Student: The target is a bacterial RimJ/RimL family protein N-acetyltransferase.

Target sequence: MTAVRLQGGAVVLQPLTEDDAEALFAAADAPAELFRYLPDRLETLEHHRAFVARALAEQAQGKALAFTIRLAGSGEVVGTTRFGAIEIAHARAEIGWTWIAGKVQRSAVNTQAKKLLLEHGFEVMKLNRVEFKTDSLNQRSRSAIWRLGATQEGIFRNHMVMPDGRIRHTVYFSITREEWPEVRRRLDAMLVHSALPV

Starting binder: MTEEELDKETHEELAELAANKDYEGFMEVFKKFYERKRKASKDDDEFDIALYKMAKDIIAEYPEIKSLVFRFMDSV

Predicted structure:
């Protein structure tokens, strides 16, 4: 897999580099809220450096494609997202390892980022299946993934141990290749509505 | 009756309508639920979570309903 820059609307998904850790740390404007349900520790610059290093290590093995999420006009880093758990032999991948800065959470940024990734995954990478996973306690993430048009497939009980020792159950969702045309139509409609004049 | 009690009754009604393949009845009830929750919810997150909790299992089983629900939500 070759890293590629993706752009649409006001959003750029820029391939992640080692140098992005500082900008990601700076963009984390409400870290307690942003990272509450993530299995990664992301409170310090060193945590962000480790997070970026793990992403790039997975990418070097062909198991991930990682990005910064940036505003197209200014180039400002406002978060990160990734294809992970890439299994080329089975034409599947996960979209995850995602957070966006609080100041853009009520905007089209997340929807546009998801569209760019799903379009690339289904139309360029020719995936049959894209997965999403989230903490069972994270109702906001569960409803947001569902609203994309993803189907909830199950809850993996006692799936992970969180940094604070809590045992996490993980909710699994998917979008299939056959569903992508309708999901794309819905994402396009969402982006038109979110771009309505002020 | 509390919002939680209304939601439980609505879910049971929606599940029965889906099982009977009464998609027009399903959408009539779902649209009323949608309007009630839009007015009752304190913010978009609470509203979106309420929709998810109501519909997630029913529409996972019945793809025809999934399309109708999401097309309705996109149109409003």
């Amino acid at each position: 897999m070759t890293a590629v820059r993706l752009q649409g609307g006001a959003v750029v998904l820029q391939p992640l580099t080692e140098d992005d850790a500082e900008a990601l740390f700076a963009a984390a404007d409400a870290p307690a809220e942003l990272f509450r349900y993530l299995p990664d520790r992301l409170e310090t610059l060193e945590h962000h450096r480790a997070f970026v290093a793990r992403a790039l290590a997975e990418q070097a093995q062909g198991k991930a494609l990682a990005f910064t999420i940036r505003l197209a006009g200014s180039g400002e880093v406002v978060g990160t997202t990734r294809f992970g758990a890439i299994e080329i032999a089975h034409a599947r991948a996960e979209i995850g390892w995602t957070w966006i800065a609080g100041k853009v959470q009520r905007s089209a940024v997340n929807t546009q980022a998801k569209k760019l990734l799903l379009e690339h995954g289904f139309e360029v990478m020719k995936l049959n299946r894209v997965e999403f996973k989230t903490d069972s306690l994270n109702q906001r993430s569960r409803s947001a993934i569902w609203r994309l048009g993803a189907t909830q497939e199950g809850i993996f009980r006692n799936h992970m141990v969180m940094p604070d020792g809590r045992i996490r159950h993980t909710v699994y969702f998917s979008i299939t290749r056959e569903e992508w045309p309708e999901v794309r139509r819905r994402l396009d409609a969402m982006l038109v509505h979110s771009a309505l004049p002020v | 009756m509390t919002e939680e009690e209304l939601d439980k009754e609505t879910h049971e009604e929606l599940a029965e309508l889906a099982a009977n393949k009464d998609y027009e009845g399903f959408m009539e009830v779902f649209k009323k639920f949608y309007e009630r929750k839009r007015k009752a919810s304190k913010d978009d997150d609470e509203f979106d979570i309420a929709l998810y909790k109501m519909a997630k299992d029913i529409i996972a089983e019945y793809p025809e309903i999934k399309s109708l629900v999401f097309r309705f939500m996109d149109s409003v």

All structures and binding changes here are computed predictions, not observations.

How does the design with D45E and K66N fare?

Tutor: It is far inferior to the start by the score. In binder helix 3, Glu45 preserves the salt bridge to target Arg140. In helix 4, Lys66 hydrogen-bonds to the target's Gly149 backbone and Thr151 and pairs with its Glu179. The shorter, neutral Asn66 trades all that for a hydrogen bond to target Trp146, probably the costlier change.

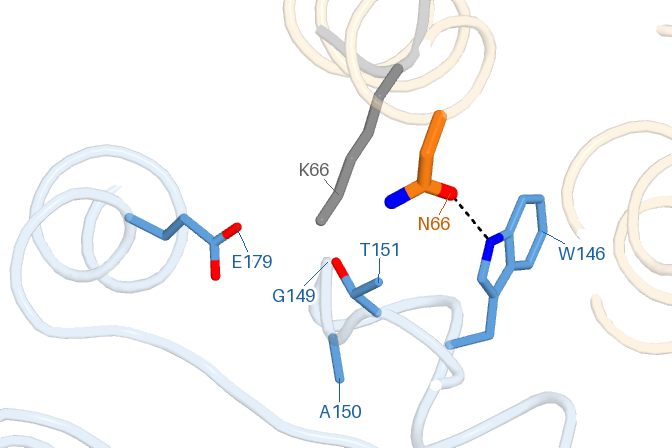
K66N, with the old side chain gray, the new one orange, and target residues including Trp146, Gly149, Thr151 and Glu179 blue. In every panel, a dashed line is a polar contact in that particular model; a bond that most other predictions lack is treated as absent in the text.

Student: What about D48P and K56E?

Tutor: By the score, this is far inferior to the start. In helix 3, Pro48 touches target Arg147 but loses aspartate's salt bridge to it. Glu56 removes a repulsion with target Arg142 and hydrogen-bonds to the target's Trp146 and Gln152 backbone. That looks helpful, so proline straining the helix is a plausible cause.

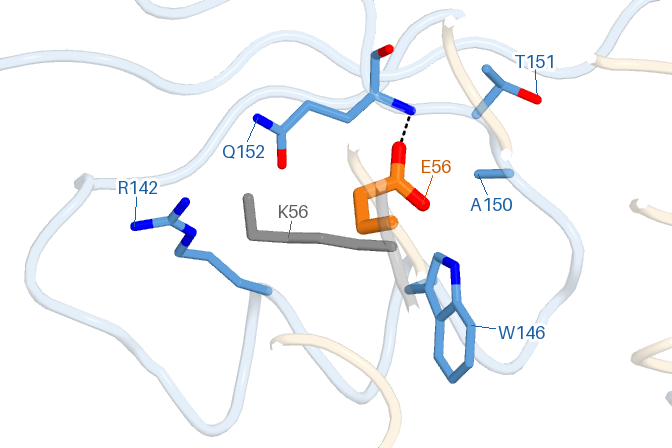
K56E beside target Arg142, Trp146 and Gln152.

Student: And Y52F with R71P?

Tutor: The score puts it far below the start. In helix 3, Phe52 still lies against target Arg142, Ser143, Trp146 and Phe173, but lacks the hydroxyl that bonds to target Arg142 and Gln152. Pro71 gives up a salt bridge to target Glu182 and may distort helix 4. Either swap could be responsible.

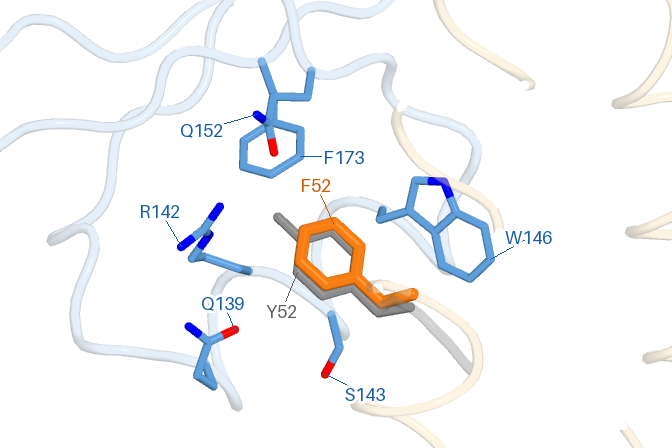
Y52F among target Arg142, Trp146, Gln152 and Phe173.

Student: What do D48N and K53H do?

Tutor: They make a design superior by the score, and it becomes the running best. In helix 3, Lys53 only grazes target Gln139, whereas His53 hydrogen-bonds to it. Asn48 surrenders the salt bridge to target Arg147, but binder Asp74 picks up that arginine, perhaps offsetting the loss. Neither swap can be credited alone.

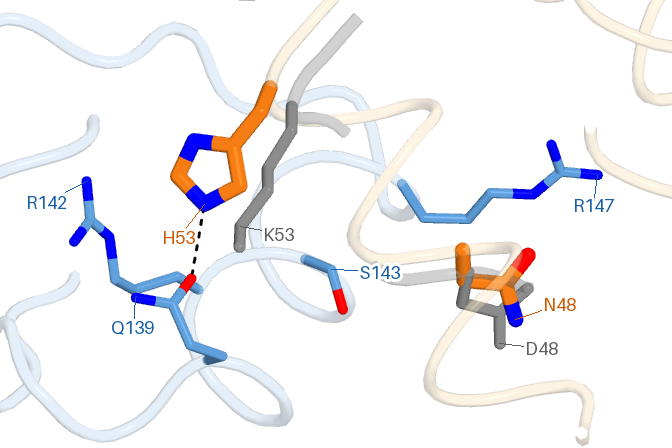
K53H and D48N near target Gln139, Ser143 and Arg147.

Student: With those carried forward, how about I49L and M73D?

Tutor: That is inferior by the score. Leu49, in helix 3, meets target Gln139 as isoleucine does. Met73, in helix 4, rests against target Trp146 and Arg147, while Asp73 instead pairs with target Arg186. Binder Asp74 also loses its bridge to target Arg147. The new charge pair seems insufficient compensation.

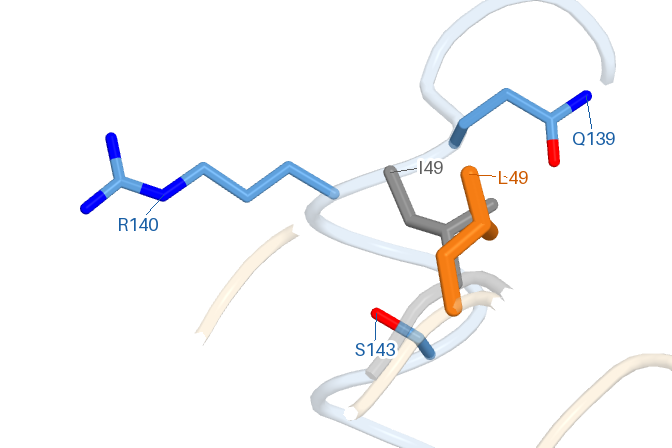
I49L beside target Gln139, Arg140 and Ser143.

Student: What happens with D45N and K66H?

Tutor: The design is far inferior by the score. It has no reliably predicted placement, so its contacts are unknown. In the running best, Asp45 pairs with target Arg106 and Arg140, and Lys66 with target Glu179. Largely neutral replacements presumably weaken anchors on both helices.

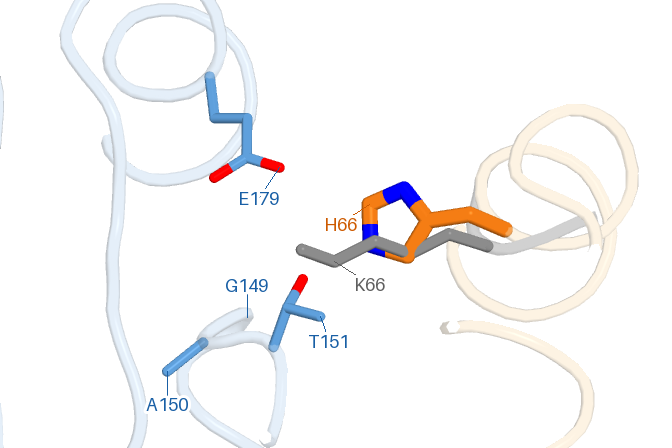
K66H, overlaid on the earlier design's pose, near target Gly149, Thr151 and Glu179.

Student: And L51W plus R71N?

Tutor: This one is inferior by the score. In helix 3, Leu51 hardly reaches the target, while Trp51 leans on target Arg147. Binder Met73 loses its packing there and on target Trp146, possibly through crowding. Asn71 drops the salt bridge to target Glu182, and binder Lys66 loses its own to target Glu179.

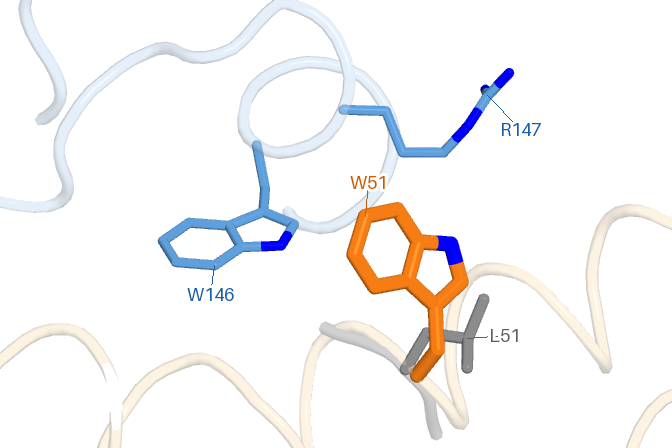
L51W beside target Trp146 and Arg147.

Student: How does K66E with F70Y compare?

Tutor: It is far inferior by the score, and how it would sit is uncertain. Glu66 would bring a negative charge toward target Glu179, lysine's former partner. Tyr70 adds a hydroxyl where Phe70, in helix 4, fits against target Trp146, Gly149 and Arg186. Repulsion and poor fit are both possible.

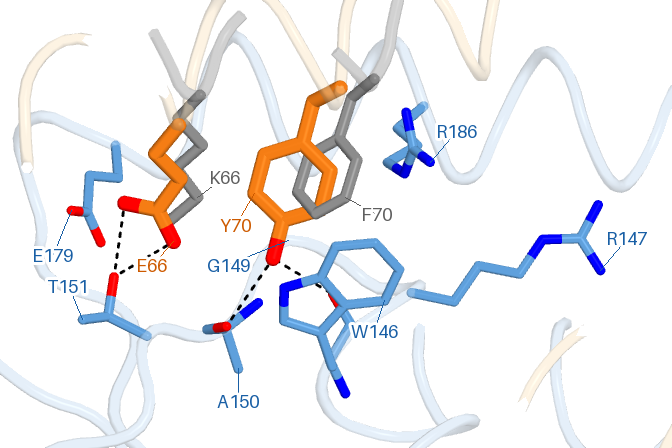
F70Y and K66E near target Trp146, Gly149, Glu179 and Arg186.

Student: What of H53Q and F70D?

Tutor: By the score, the pair is far inferior. Gln53 retains the hydrogen bond to target Gln139, so suspicion falls on Asp70. It gains a salt bridge to target Arg186 but abandons target Trp146 and Gly149. Nearby, binder Lys66 loses its bonds to target Thr151 and Glu179.

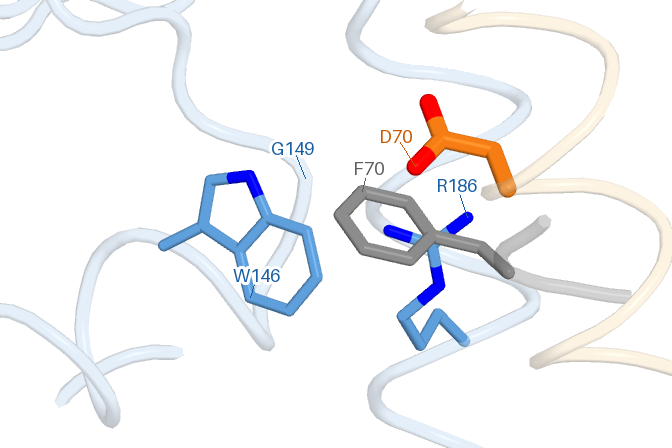
F70D among target Trp146, Gly149 and Arg186.

Student: Suppose the swaps are K56H and F70L?

Tutor: The score is about level, so the running best stays. Of phenylalanine's partners, Leu70 keeps only target Arg186. His56 relieves the repulsion with target Arg142 and settles against target Trp146 and Gln152, while binder Asn48 gains a hydrogen bond to target Arg147. Gains and losses may cancel.

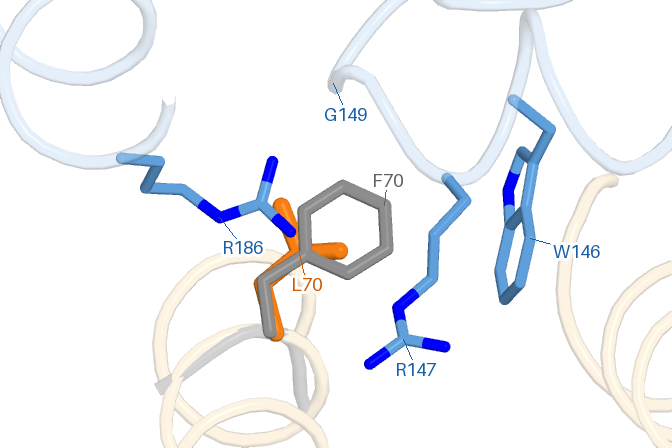
F70L with target Trp146, Arg147, Gly149 and Arg186.

Student: And Y52D with K66N?

Tutor: That design is far inferior by the score, with no dependable pose to inspect. Aspartate cannot reproduce the broad ring packing of binder Tyr52, and asparagine lacks the reach and charge of binder Lys66. Two well-connected anchors are probably lost together.

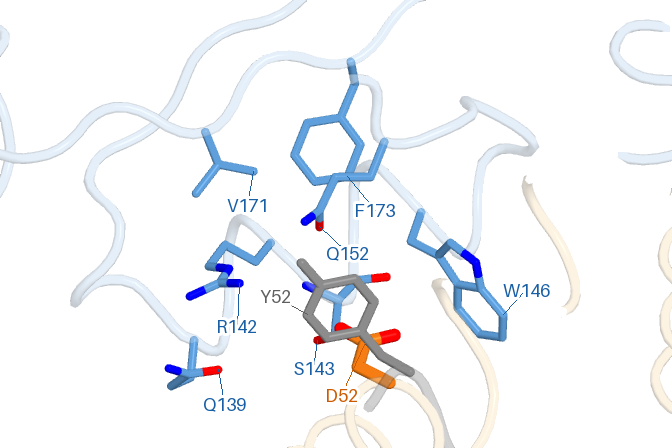
Y52D, overlaid on the earlier design's pose, among target Arg142, Trp146, Gln152 and Phe173.

Student: What about Y52W and F70Y?

Tutor: The result is far inferior by the score. Trp52 loses tyrosine's hydrogen bonds to target Arg142 and Gln152 and its contact with target Phe173. Tyr70 bonds to the backbone of target Trp146 instead of packing against that residue, and binder Lys66 lets go of target Gly149. Simply staying aromatic appears not to be enough.

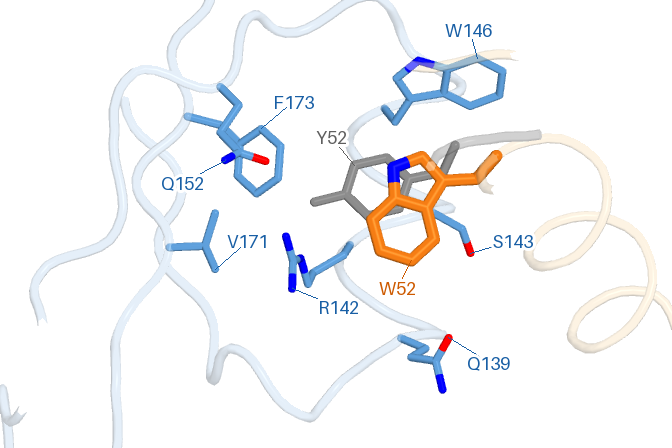
Y52W among target Gln139, Arg142, Trp146, Gln152 and Phe173.

Student: How do L51K and K56N fare?

Tutor: They are far inferior by the score, and the binder's placement is unresolved. Lys51 might be repelled by target Arg147. But Leu51 only brushes target Trp146, and Lys56 sits near the like charge of target Arg142, so the old contacts don't explain so large a drop.

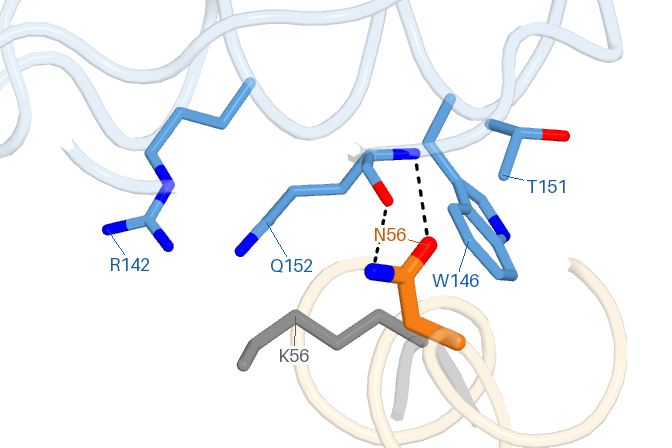
K56N near target Arg142, Trp146 and Gln152.

Student: And I49L together with A55L?

Tutor: By the score, it is far inferior. Leu49 keeps target Gln139 and adds target Ser143. Leu55, in helix 3, touches target Trp146 as alanine does, but binder Met73 loses both that tryptophan and target Arg147. Extra bulk may wedge the surfaces apart, though Leu49 appears in an earlier inferior design too.

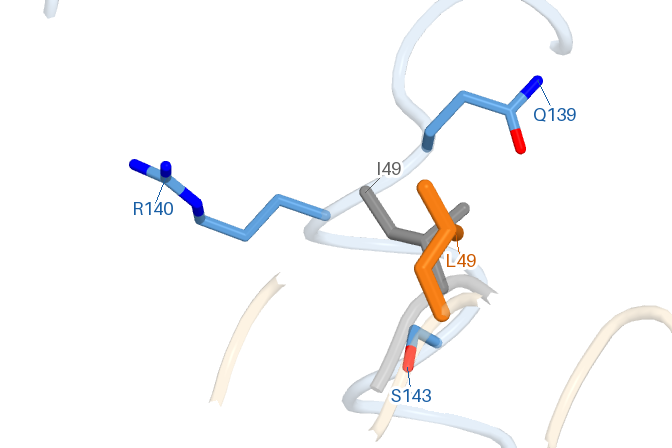
I49L with target Gln139, Arg140 and Ser143.

Student: What comes of I49A and M73R?

Tutor: A design far inferior by the score. Ala49 still reaches target Gln139. Arg73 bonds to the backbone of target Arg147, but leaves target Trp146 and brings positive charge near target Arg186. Binder Arg71 and Asp74 lose their salt bridges to target Glu182 and Arg147, respectively. As with Asp73, charge seems a poor substitute for methionine's nonpolar packing.

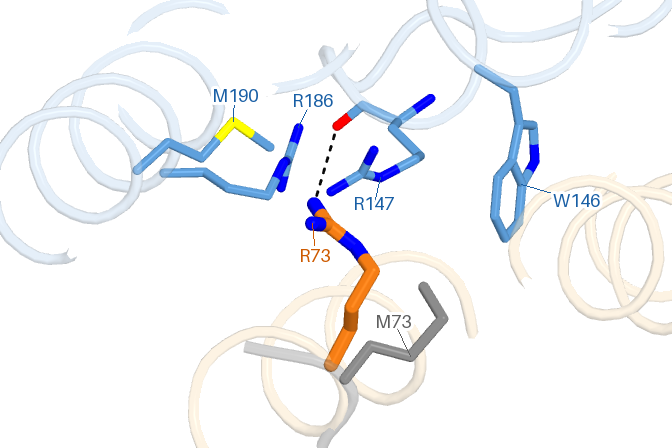
M73R among target Trp146, Arg147, Arg186 and Met190.

Student: How about L51N and I59L?

Tutor: This design is superior by the score and becomes the running best. Both helix 3 positions only skim target Trp146, before and after. The one contact change is that binder Lys66 stops packing against target Gly149, so the contacts don't account for the gain.

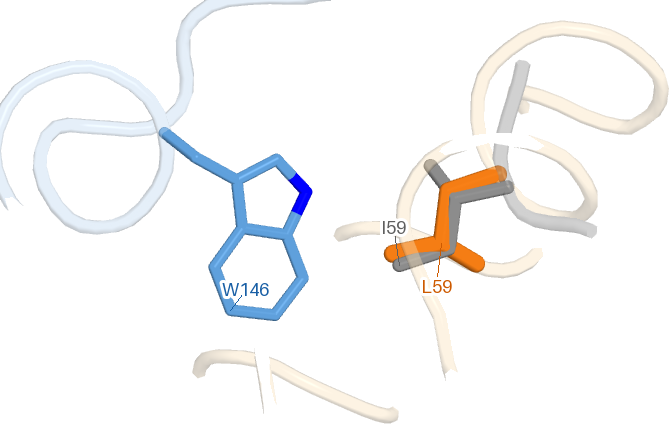
I59L beside target Trp146.

Student: Building on that, what do A55T and M73I do?

Tutor: They are inferior by the score. Thr55 replaces alanine's packing against target Trp146 with a hydrogen bond. Ile73 holds that tryptophan but loses target Arg147, perhaps because a branched side chain cannot span both as flexible methionine does.

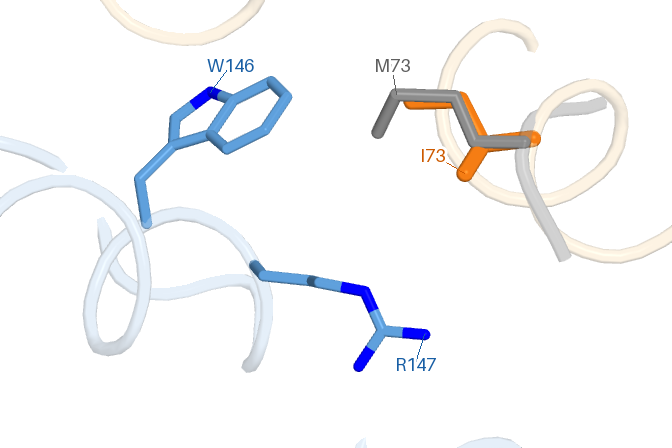
M73I beside target Trp146 and Arg147.

Student: And A55T with K56H?

Tutor: It is roughly tied by the score, and neither swap is kept. Thr55 scarcely meets target Trp146, while His56 exchanges the repulsion with target Arg142 for contact with target Gln152. Since the previous design also has Thr55, either Ile73 hurts there, His56 compensates here, or both.

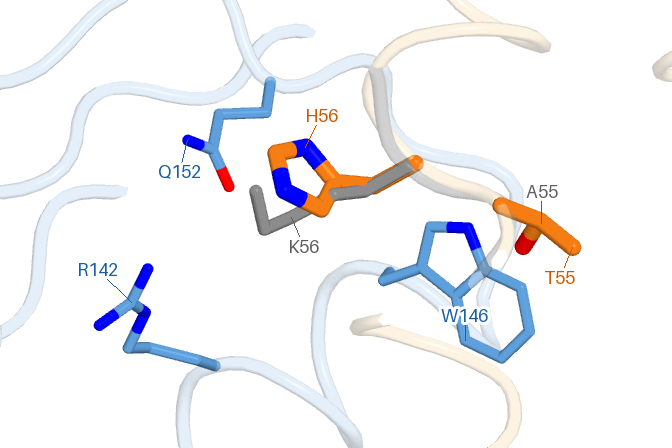
K56H and A55T near target Arg142, Trp146 and Gln152.

Student: Which design is best overall?

Tutor: The one carrying D48N, L51N, K53H and I59L. It is far superior to the start by the score, and its interface is confidently predicted.

Final binder: MTEEELDKETHEELAELAANKDYEGFMEVFKKFYERKRKASKDDDEFNIANYHMAKDILAEYPEIKSLVFRFMDSV

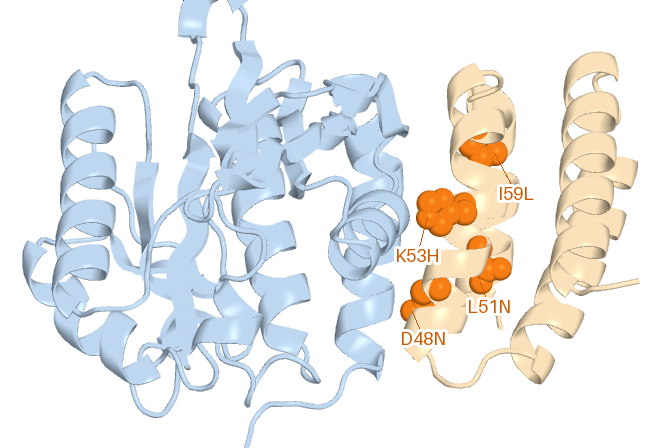
The whole final complex, with the target pale blue, the binder pale orange, and side chains that differ from the start as orange spheres.

Student: What does this target want from a binder?

Tutor: The predictions favor two helices packed around target Trp146, with polar anchors on either side. Because the swaps come in pairs, each position's preference is an inference.

On binder helix 3, they favor tyrosine at 52 for both ring and hydroxyl, an acid at 45 for target Arg140, and a small residue at 55. Ile49 and a hydrogen-bonding residue at 53 engage target Gln139. Asn48, Asn51 and Leu59 belong to the best design despite little direct contact, and 56 appears to accept histidine.

On binder helix 4, they favor a long, positive Lys66 for target Gly149, Thr151 and Glu179, with nonpolar Phe70 and Met73 against target Trp146 and Arg147. Arg71 pairs with target Glu182, and Asp74 with target Arg147 and Arg186.

They disfavor prolines in these helices, replacing Tyr52 or Lys66, aspartate or tyrosine at 70, charge at 73, and probably extra bulk at 51 or 55.